The target was an Amphi-Trp domain-containing protein from Thermodesulfobacteriota.

Target sequence: MGREKLLFKSEEKKNSAEIVAFLRNIADKIEQDGSMTLLQGEDRVVLDFPSSMTMEIKVEDEEKRRKGTKRTFEIELEWYPDSDYKQRSVVIE

Starting nanobody, numbered sequentially along the chain: EVQLVESGGGLVQTGDSLRLSCAASGSTSSITSTAWFRQAPGKQRELVARVNSYGFFIYADFAKVRFTISRDTAKQTVYLQMSSLRPEDTAVYYCAVNLNYRRYWGQGTQVTVSS

Predicted starting complex, target first:
Amino acid sequence: MGREKLLFKSEEKKNSAEIVAFLRNIADKIEQDGSMTLLQGEDRVVLDFPSSMTMEIKVEDEEKRRKGTKRTFEIELEWYPDSDYKQRSVVIE
Amino acid sequence: EVQLVESGGGLVQTGDSLRLSCAASGSTSSITSTAWFRQAPGKQRELVARVNSYGFFIYADFAKVRFTISRDTAKQTVYLQMSSLRPEDTAVYYCAVNLNYRRYWGQGTQVTVSS
Repeated sequence: MGREKLLFKSEEKKNSAEIVAFLRNIADKIEQDGSMTLLQGEDRVVLDFPSSMTMEIKVEDEEKRRKGTKRTFEIELEWYPDSDYKQRSVVIE
Repeated sequence: EVQLVESGGGLVQTGDSLRLSCAASGSTSSITSTAWFRQAPGKQRELVARVNSYGFFIYADFAKVRFTISRDTAKQTVYLQMSSLRPEDTAVYYCAVNLNYRRYWGQGTQVTVSS
């Protein structure tokens, strides 16, 4: 069975304006470039996006001993990068 | 792990057509997308067109009518067909491929469009 391989990871404290800017940049790259490069120091990952993906949204609470409840909001985009794709569009001439 | 060689640039006149070629060699079987970019003097590099292995095509607004990207997988070559060329299309044109989460660039080919 497959096991996960970590290709890129980042964890940063950001204020609301920084988060909004980052999310808008991702949206722009998906829409306008179909590709995105993630950079941190020497770490680099280039992603190519298909025209449709599975988007999973998850909200979880985790009880921490000393800090209380930690709430997490997660947006996950999933696709199969190595799948062959054949266009099945109807063409009108 | 992959090498790209662009060709087909040159000096042409307004209204002319030109076809750029990008020949890929090396480990080409896992390429996830191929794109053409261009960079005019003093400007940032910008996407012209992209095609990926998912069958998704993206063209910049200036290219949607006049330019066509295509791929010949047997020859490991990607083309950019440019028509109705204008002086503002003058730039160095770069081929790029995305492979194994990395982007690889060609050295570029100059296209100059005179009025």

All structures and outcomes below were computed, and none was verified by experiment.

Round 1 made two mutations in the nanobody, T32S in CDR1 and Y101L in CDR3. T32 had hydrogen-bonded to target D48 and rested against it, while Y101 had touched target L7, V45 and L47 and paired its backbone with V46. Predicted binding was improved, and the variant became the parent, the design on which further mutations were made. S32 kept both interactions, L101 gave up only target L47, and nanobody S33 gained a backbone hydrogen bond to target D48. Smaller side chains may have let the loops settle more comfortably.

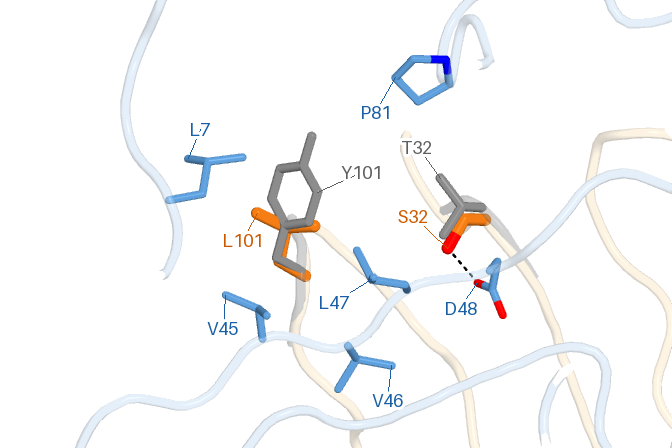
Y101L and T32S near target L7, V45, V46, L47 and D48, with old side chains gray, new ones orange and target residues blue. In every panel, a dashed line is a polar contact in that particular model; some don't hold up in repeat predictions, and the text doesn't count them.

Round 2 introduced S53N and Y54M in CDR2. S53 had only grazed the target, whereas Y54 had lain against target D48, F49, P50 and P81, with hydrogen bonds to W79 and the P81 backbone. Computed binding went up, and both mutations were kept. M54 covered all five of those residues, and N53 took over the bond to P81. A flexible, nonpolar methionine plausibly suited this patch of rings while its neighbor supplied the polar contact.

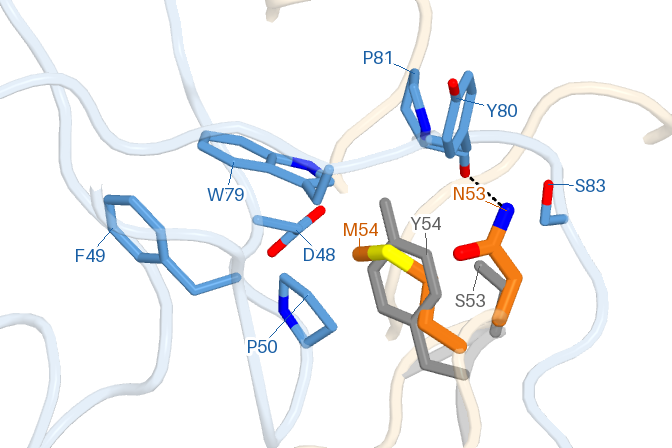
Y54M and S53N beside target D48, F49, P50, W79 and P81.

Round 3 combined M54D with L101Y, replacing the methionine on that patch and the leucine beside target L7 and V45. The variant was far inferior by the score and was discarded. Y101 regained target L47, but D54 kept only P50 of the patch and hydrogen-bonded to target S51 instead. Nanobody N53 also lost its bond to target P81. The loss of nonpolar contact was a likely cause, although two mutations shared the result.

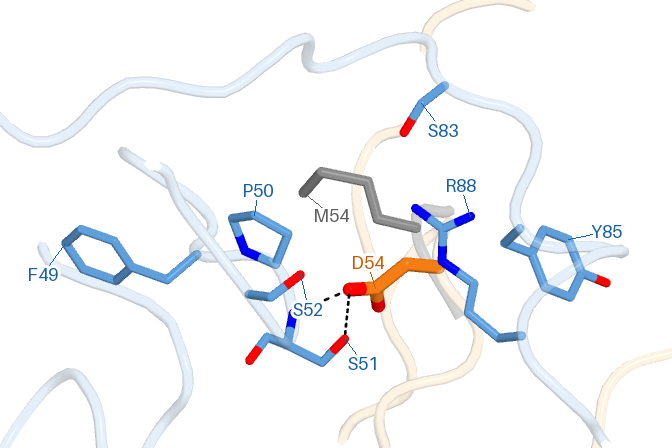
M54D with target F49, P50 and S51.

In round 4, S33P replaced a CDR1 serine that had bonded to target D48 through both side chain and backbone. Predicted binding fell sharply, and no reliable complex emerged. Proline has neither a hydroxyl nor a backbone NH to donate, which probably explained the loss.

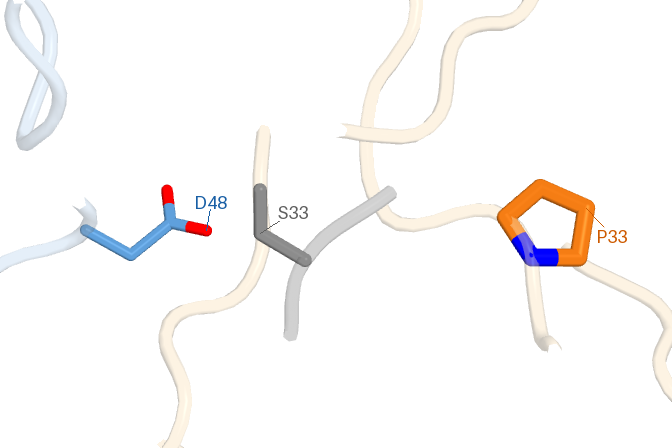
S33P laid onto the parent's pose, next to target D48.

Round 5 tried S32T and L101Y, restoring the starting residues where serine met target D48 and leucine met target L7, V45 and V46. Computed binding went down, so the parent stayed. T32 still hydrogen-bonded to D48 but no longer nestled against it, and Y101 added no contact. This agreed with round 1, again without separating the two positions.

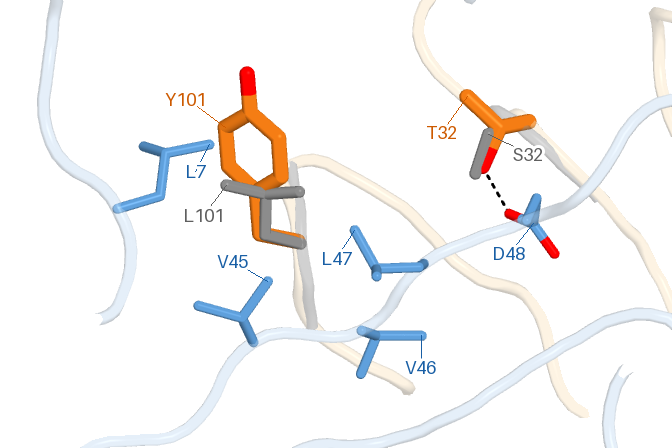
L101Y and S32T near target L7, V45, V46 and D48.

Round 6 paired R50S with F56W in CDR2. R50 had formed a salt bridge and a hydrogen bond with target D33 and touched S35, while F56 had leaned on target P50 and S51. Predicted binding was greatly reduced, with no dependable pose. Serine lacks arginine's charge and reach, and tryptophan may have been too bulky, so either could have been responsible.

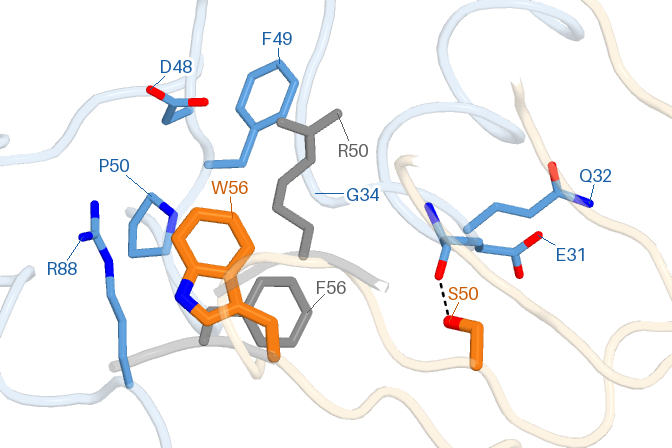
F56W and R50S with target E31, Q32, D48, F49 and P50.

Round 7 made R50K alone, changing the same partner of target D33. By the score it was far inferior, and its placement on the target was uncertain. Positive charge alone was apparently insufficient. Arginine's flat guanidinium group can donate hydrogen bonds to several partners in a geometry that lysine cannot copy.

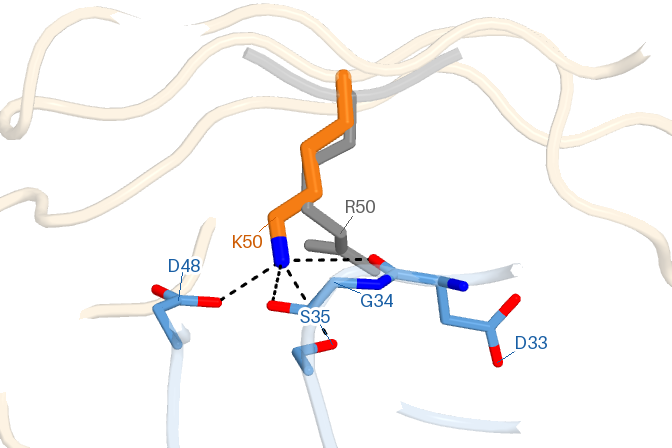
R50K beside target D33, G34, S35 and D48.

Round 8 brought L101I and R102K into CDR3. L101 had touched target L7 and V45 and paired with the V46 backbone, while R102 had sat near the like charge of target R44. Computed binding dropped steeply, leaving no trustworthy pose. Isoleucine's branch near the backbone might have disturbed the pairing, but there were no contacts to explain so large an effect.

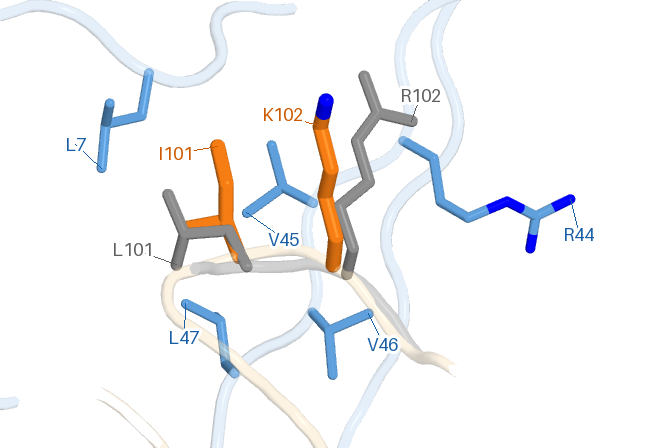
L101I and R102K near target L7, R44, V45 and V46.

In round 9, F56R exchanged the ring that lay on target P50 and S51 for an arginine. The variant was superior by the score and became the parent. R56 preserved both contacts and added hydrogen bonds to the backbones of target I30 and F49. Its long stem seemingly did the ring's job while its tip reached carbonyl oxygens that phenylalanine could not bond to.

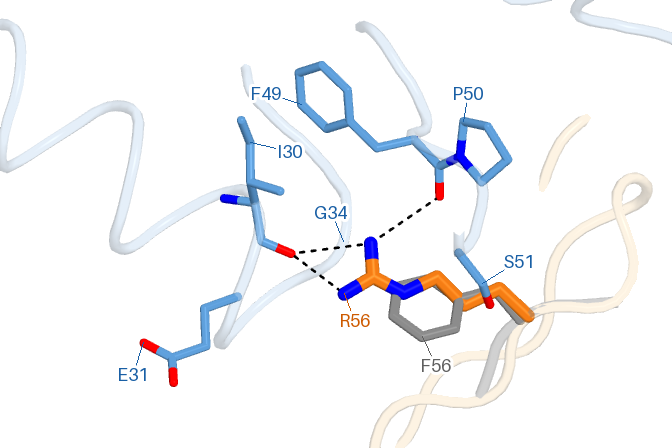
F56R with target I30, F49, P50 and S51.

Round 10 combined M54D and R56Y, altering the methionine on the target's F49 to P81 patch and the arginine bonded to target I30 and F49. Predicted binding was much reduced, and the parent was retained. Y56 touched P50 and S51 without those bonds, D54 left most of the patch, and nanobody R50 lost a salt bridge that it made to target D48 in the parent. Both mutations probably contributed.

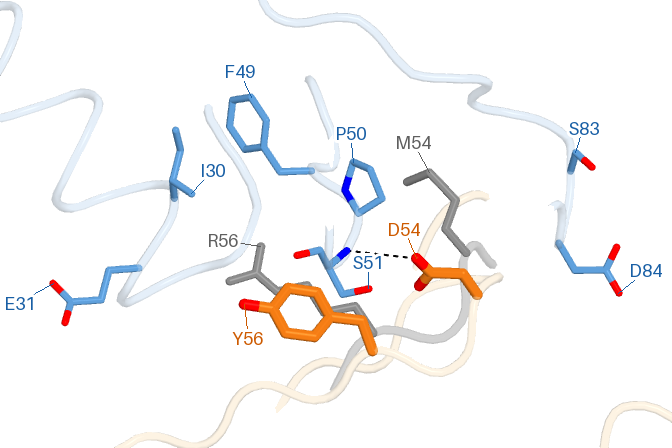
M54D and R56Y near target I30, F49, P50 and S51.

Round 11 tested R56I alone, at the residue that spanned target I30, F49, P50 and S51. Computed binding went far down. Isoleucine still touched P50 and S51, but the backbone hydrogen bonds vanished, as did the bridge from nanobody R50 to target D48. Nonpolar contact was evidently only part of what position 56 offered.

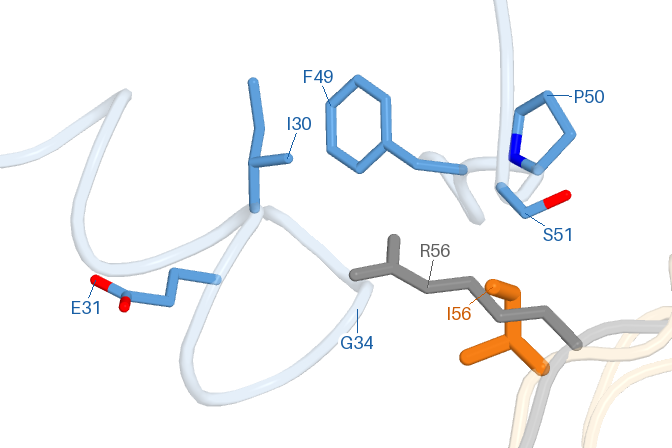
R56I beside target I30, F49, P50 and S51.

Round 12 made N53T and M54D. In the parent, N53 had hydrogen-bonded to target D82 and the P81 backbone, next to the methionine's patch. The pair proved far inferior by the score. T53 merely brushed the target's loop, and D54 again turned to target S51, so two adjacent holds on the target seemed to weaken together.

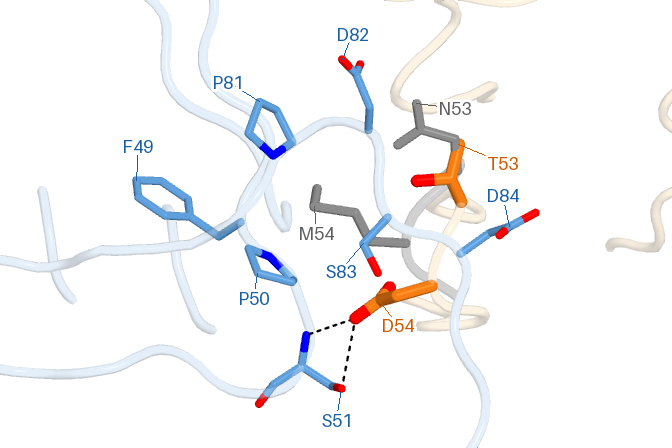
M54D and N53T with target P50, S51, P81 and D82.

Round 13 made M54D by itself, replacing the side chain that covered target D48, F49, P50, W79 and P81. Predicted binding was strongly reduced. D54 retained only P50 and bonded to the target S51 backbone, while nanobody R50 lost its salt bridges to target D33 and D48. This mutation was therefore enough for a large loss, probably because a short, negative side chain fitted poorly on a nonpolar patch flanked by aspartates.

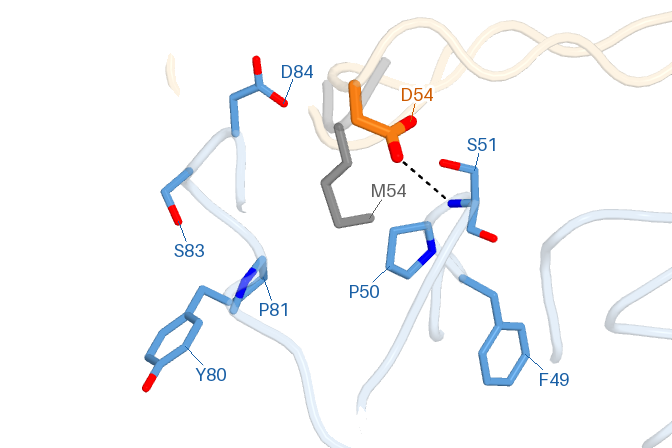
M54D near target F49, P50, S51 and P81.

Round 14 introduced N53S and R56K, at the residues bonded to target P81 and D82 and to target I30 and F49, respectively. Computed binding went down. S53 lost both hydrogen bonds, and K56 kept the one to I30 but not the one to F49. Lysine appeared to be a partial substitute for arginine, though its cost could not be separated from the serine's.

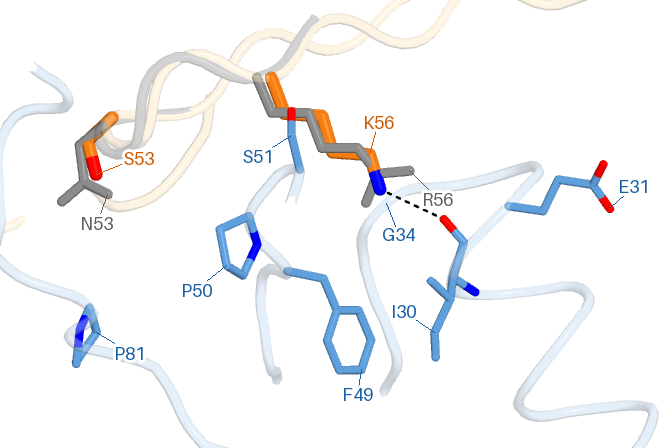
R56K and N53S with target I30, F49, P50 and P81.

Round 15 tried S32D and G55L. S32 had hydrogen-bonded to target D48, and G55 had made no lasting contact. The variant was inferior by the score. D32 lost the bond and sat close to target D48 and D82, where repulsion was likely, and nanobody R50 lost its bridge to D48. L55 found no stable partner, although an effect on loop shape remained possible.

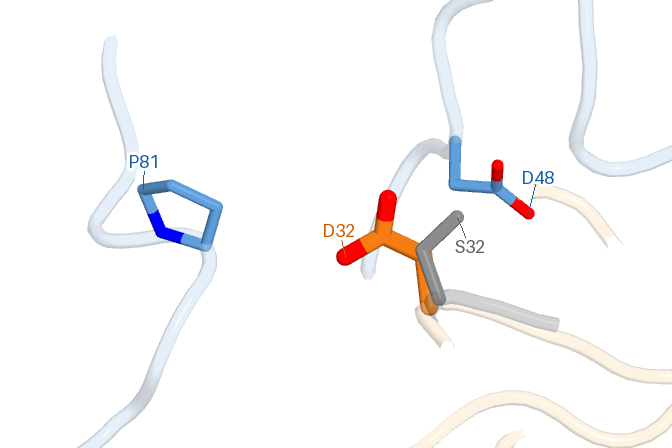
S32D beside target D48 and P81.

Round 16 joined R56F to R103K. R56 had bonded to the backbones of target I30 and F49, and R103, in CDR3, to target S35. Predicted binding was heavily reduced, and the complex could not be placed with confidence. The round 2 design had held a pose with F56 and differed from this variant only at 103, suggesting that R103 mattered too.

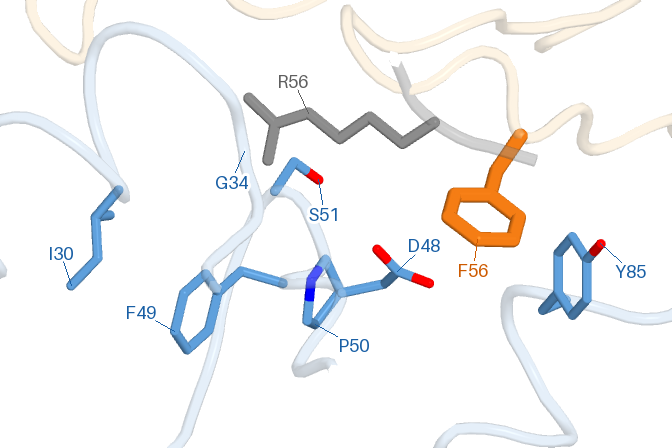
R56F near target I30, F49, P50 and S51.

In round 17, S33Y replaced the serine that hydrogen-bonded to target D48. Computed binding fell a long way, with no credible pose. Tyrosine has a hydroxyl too, but carries it on a large ring that probably did not fit.

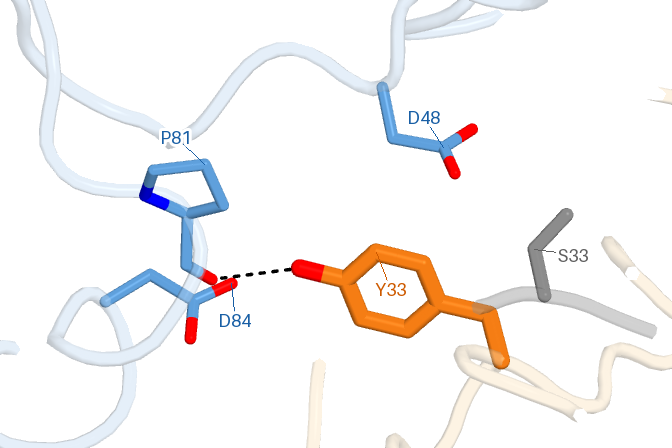
S33Y with target D48, P81 and D84.

Round 18 combined S33K and R50Y. Both original residues had engaged target D48, and R50 had also held target D33. The result was far inferior by the score and gave no settled complex. Lysine might have been too long for the serine's place, and tyrosine could not form arginine's salt bridges.

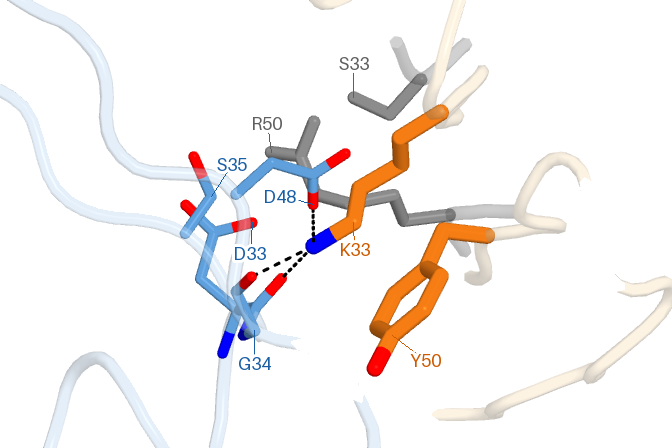
R50Y and S33K near target D33, S35 and D48.

Round 19 made R50L and I58N, changing the arginine that bridged target D33 and D48 and a CDR2 isoleucine that rested on D33. Predicted binding was greatly reduced, again without a reliable pose. Removing the positive charge between two aspartates was a plausible cause, though the share due to I58N was unknown.

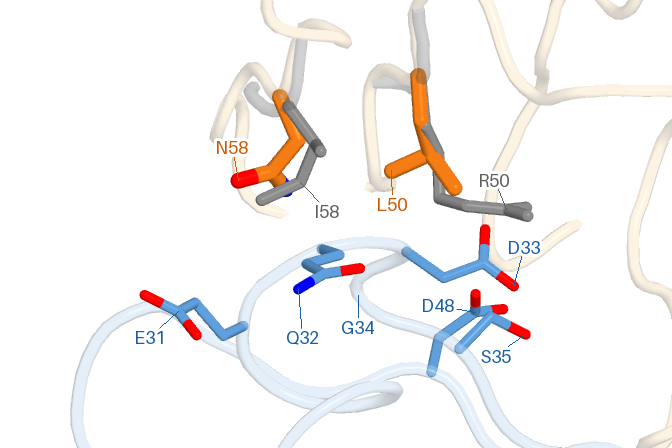
I58N and R50L laid onto the parent's pose, with target Q32, D33, S35 and D48.

The best design was the parent from round 9, carrying T32S, S53N, Y54M, F56R and Y101L. It was far superior to the starting nanobody by the score, and its predicted interface was moderately confident.

Final sequence: EVQLVESGGGLVQTGDSLRLSCAASGSTSSISSTAWFRQAPGKQRELVARVNNMGRFIYADFAKVRFTISRDTAKQTVYLQMSSLRPEDTAVYYCAVNLNLRRYWGQGTQVTVSS

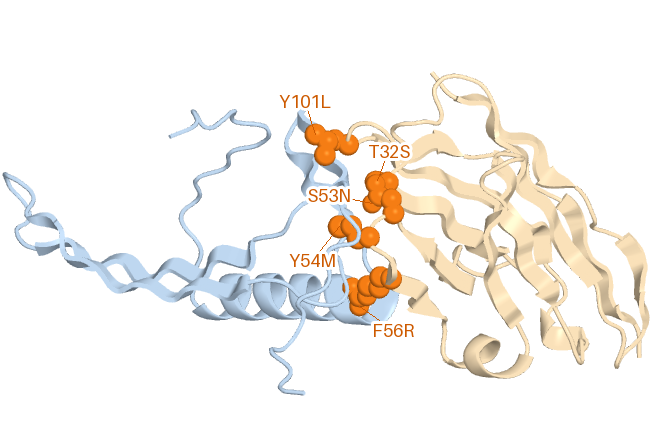
The final complex, with the target pale blue, the nanobody pale orange and side chains that differ from the start as orange spheres.

The predictions favored a binder that surrounded target D48 with hydrogen bond donors: small serines at nanobody positions 32 and 33, N98, which was never varied, and R50, which also bridged to target D33. In CDR2 they favored asparagine at 53 for target P81 and D82, methionine at 54 for the patch of F49, P50, W79 and P81, and arginine at 56 for the backbones of target I30 and F49. In CDR3 they favored leucine at 101, against target L7 and V45 with its backbone paired to V46, and arginine at 103 for target S35, though these and positions 32 and 53 were changed only alongside others. They argued against negative charge near the target's aspartates, above all at 54, against proline or bulk at 33, against a purely nonpolar residue at 56, and against replacing R50, even with lysine.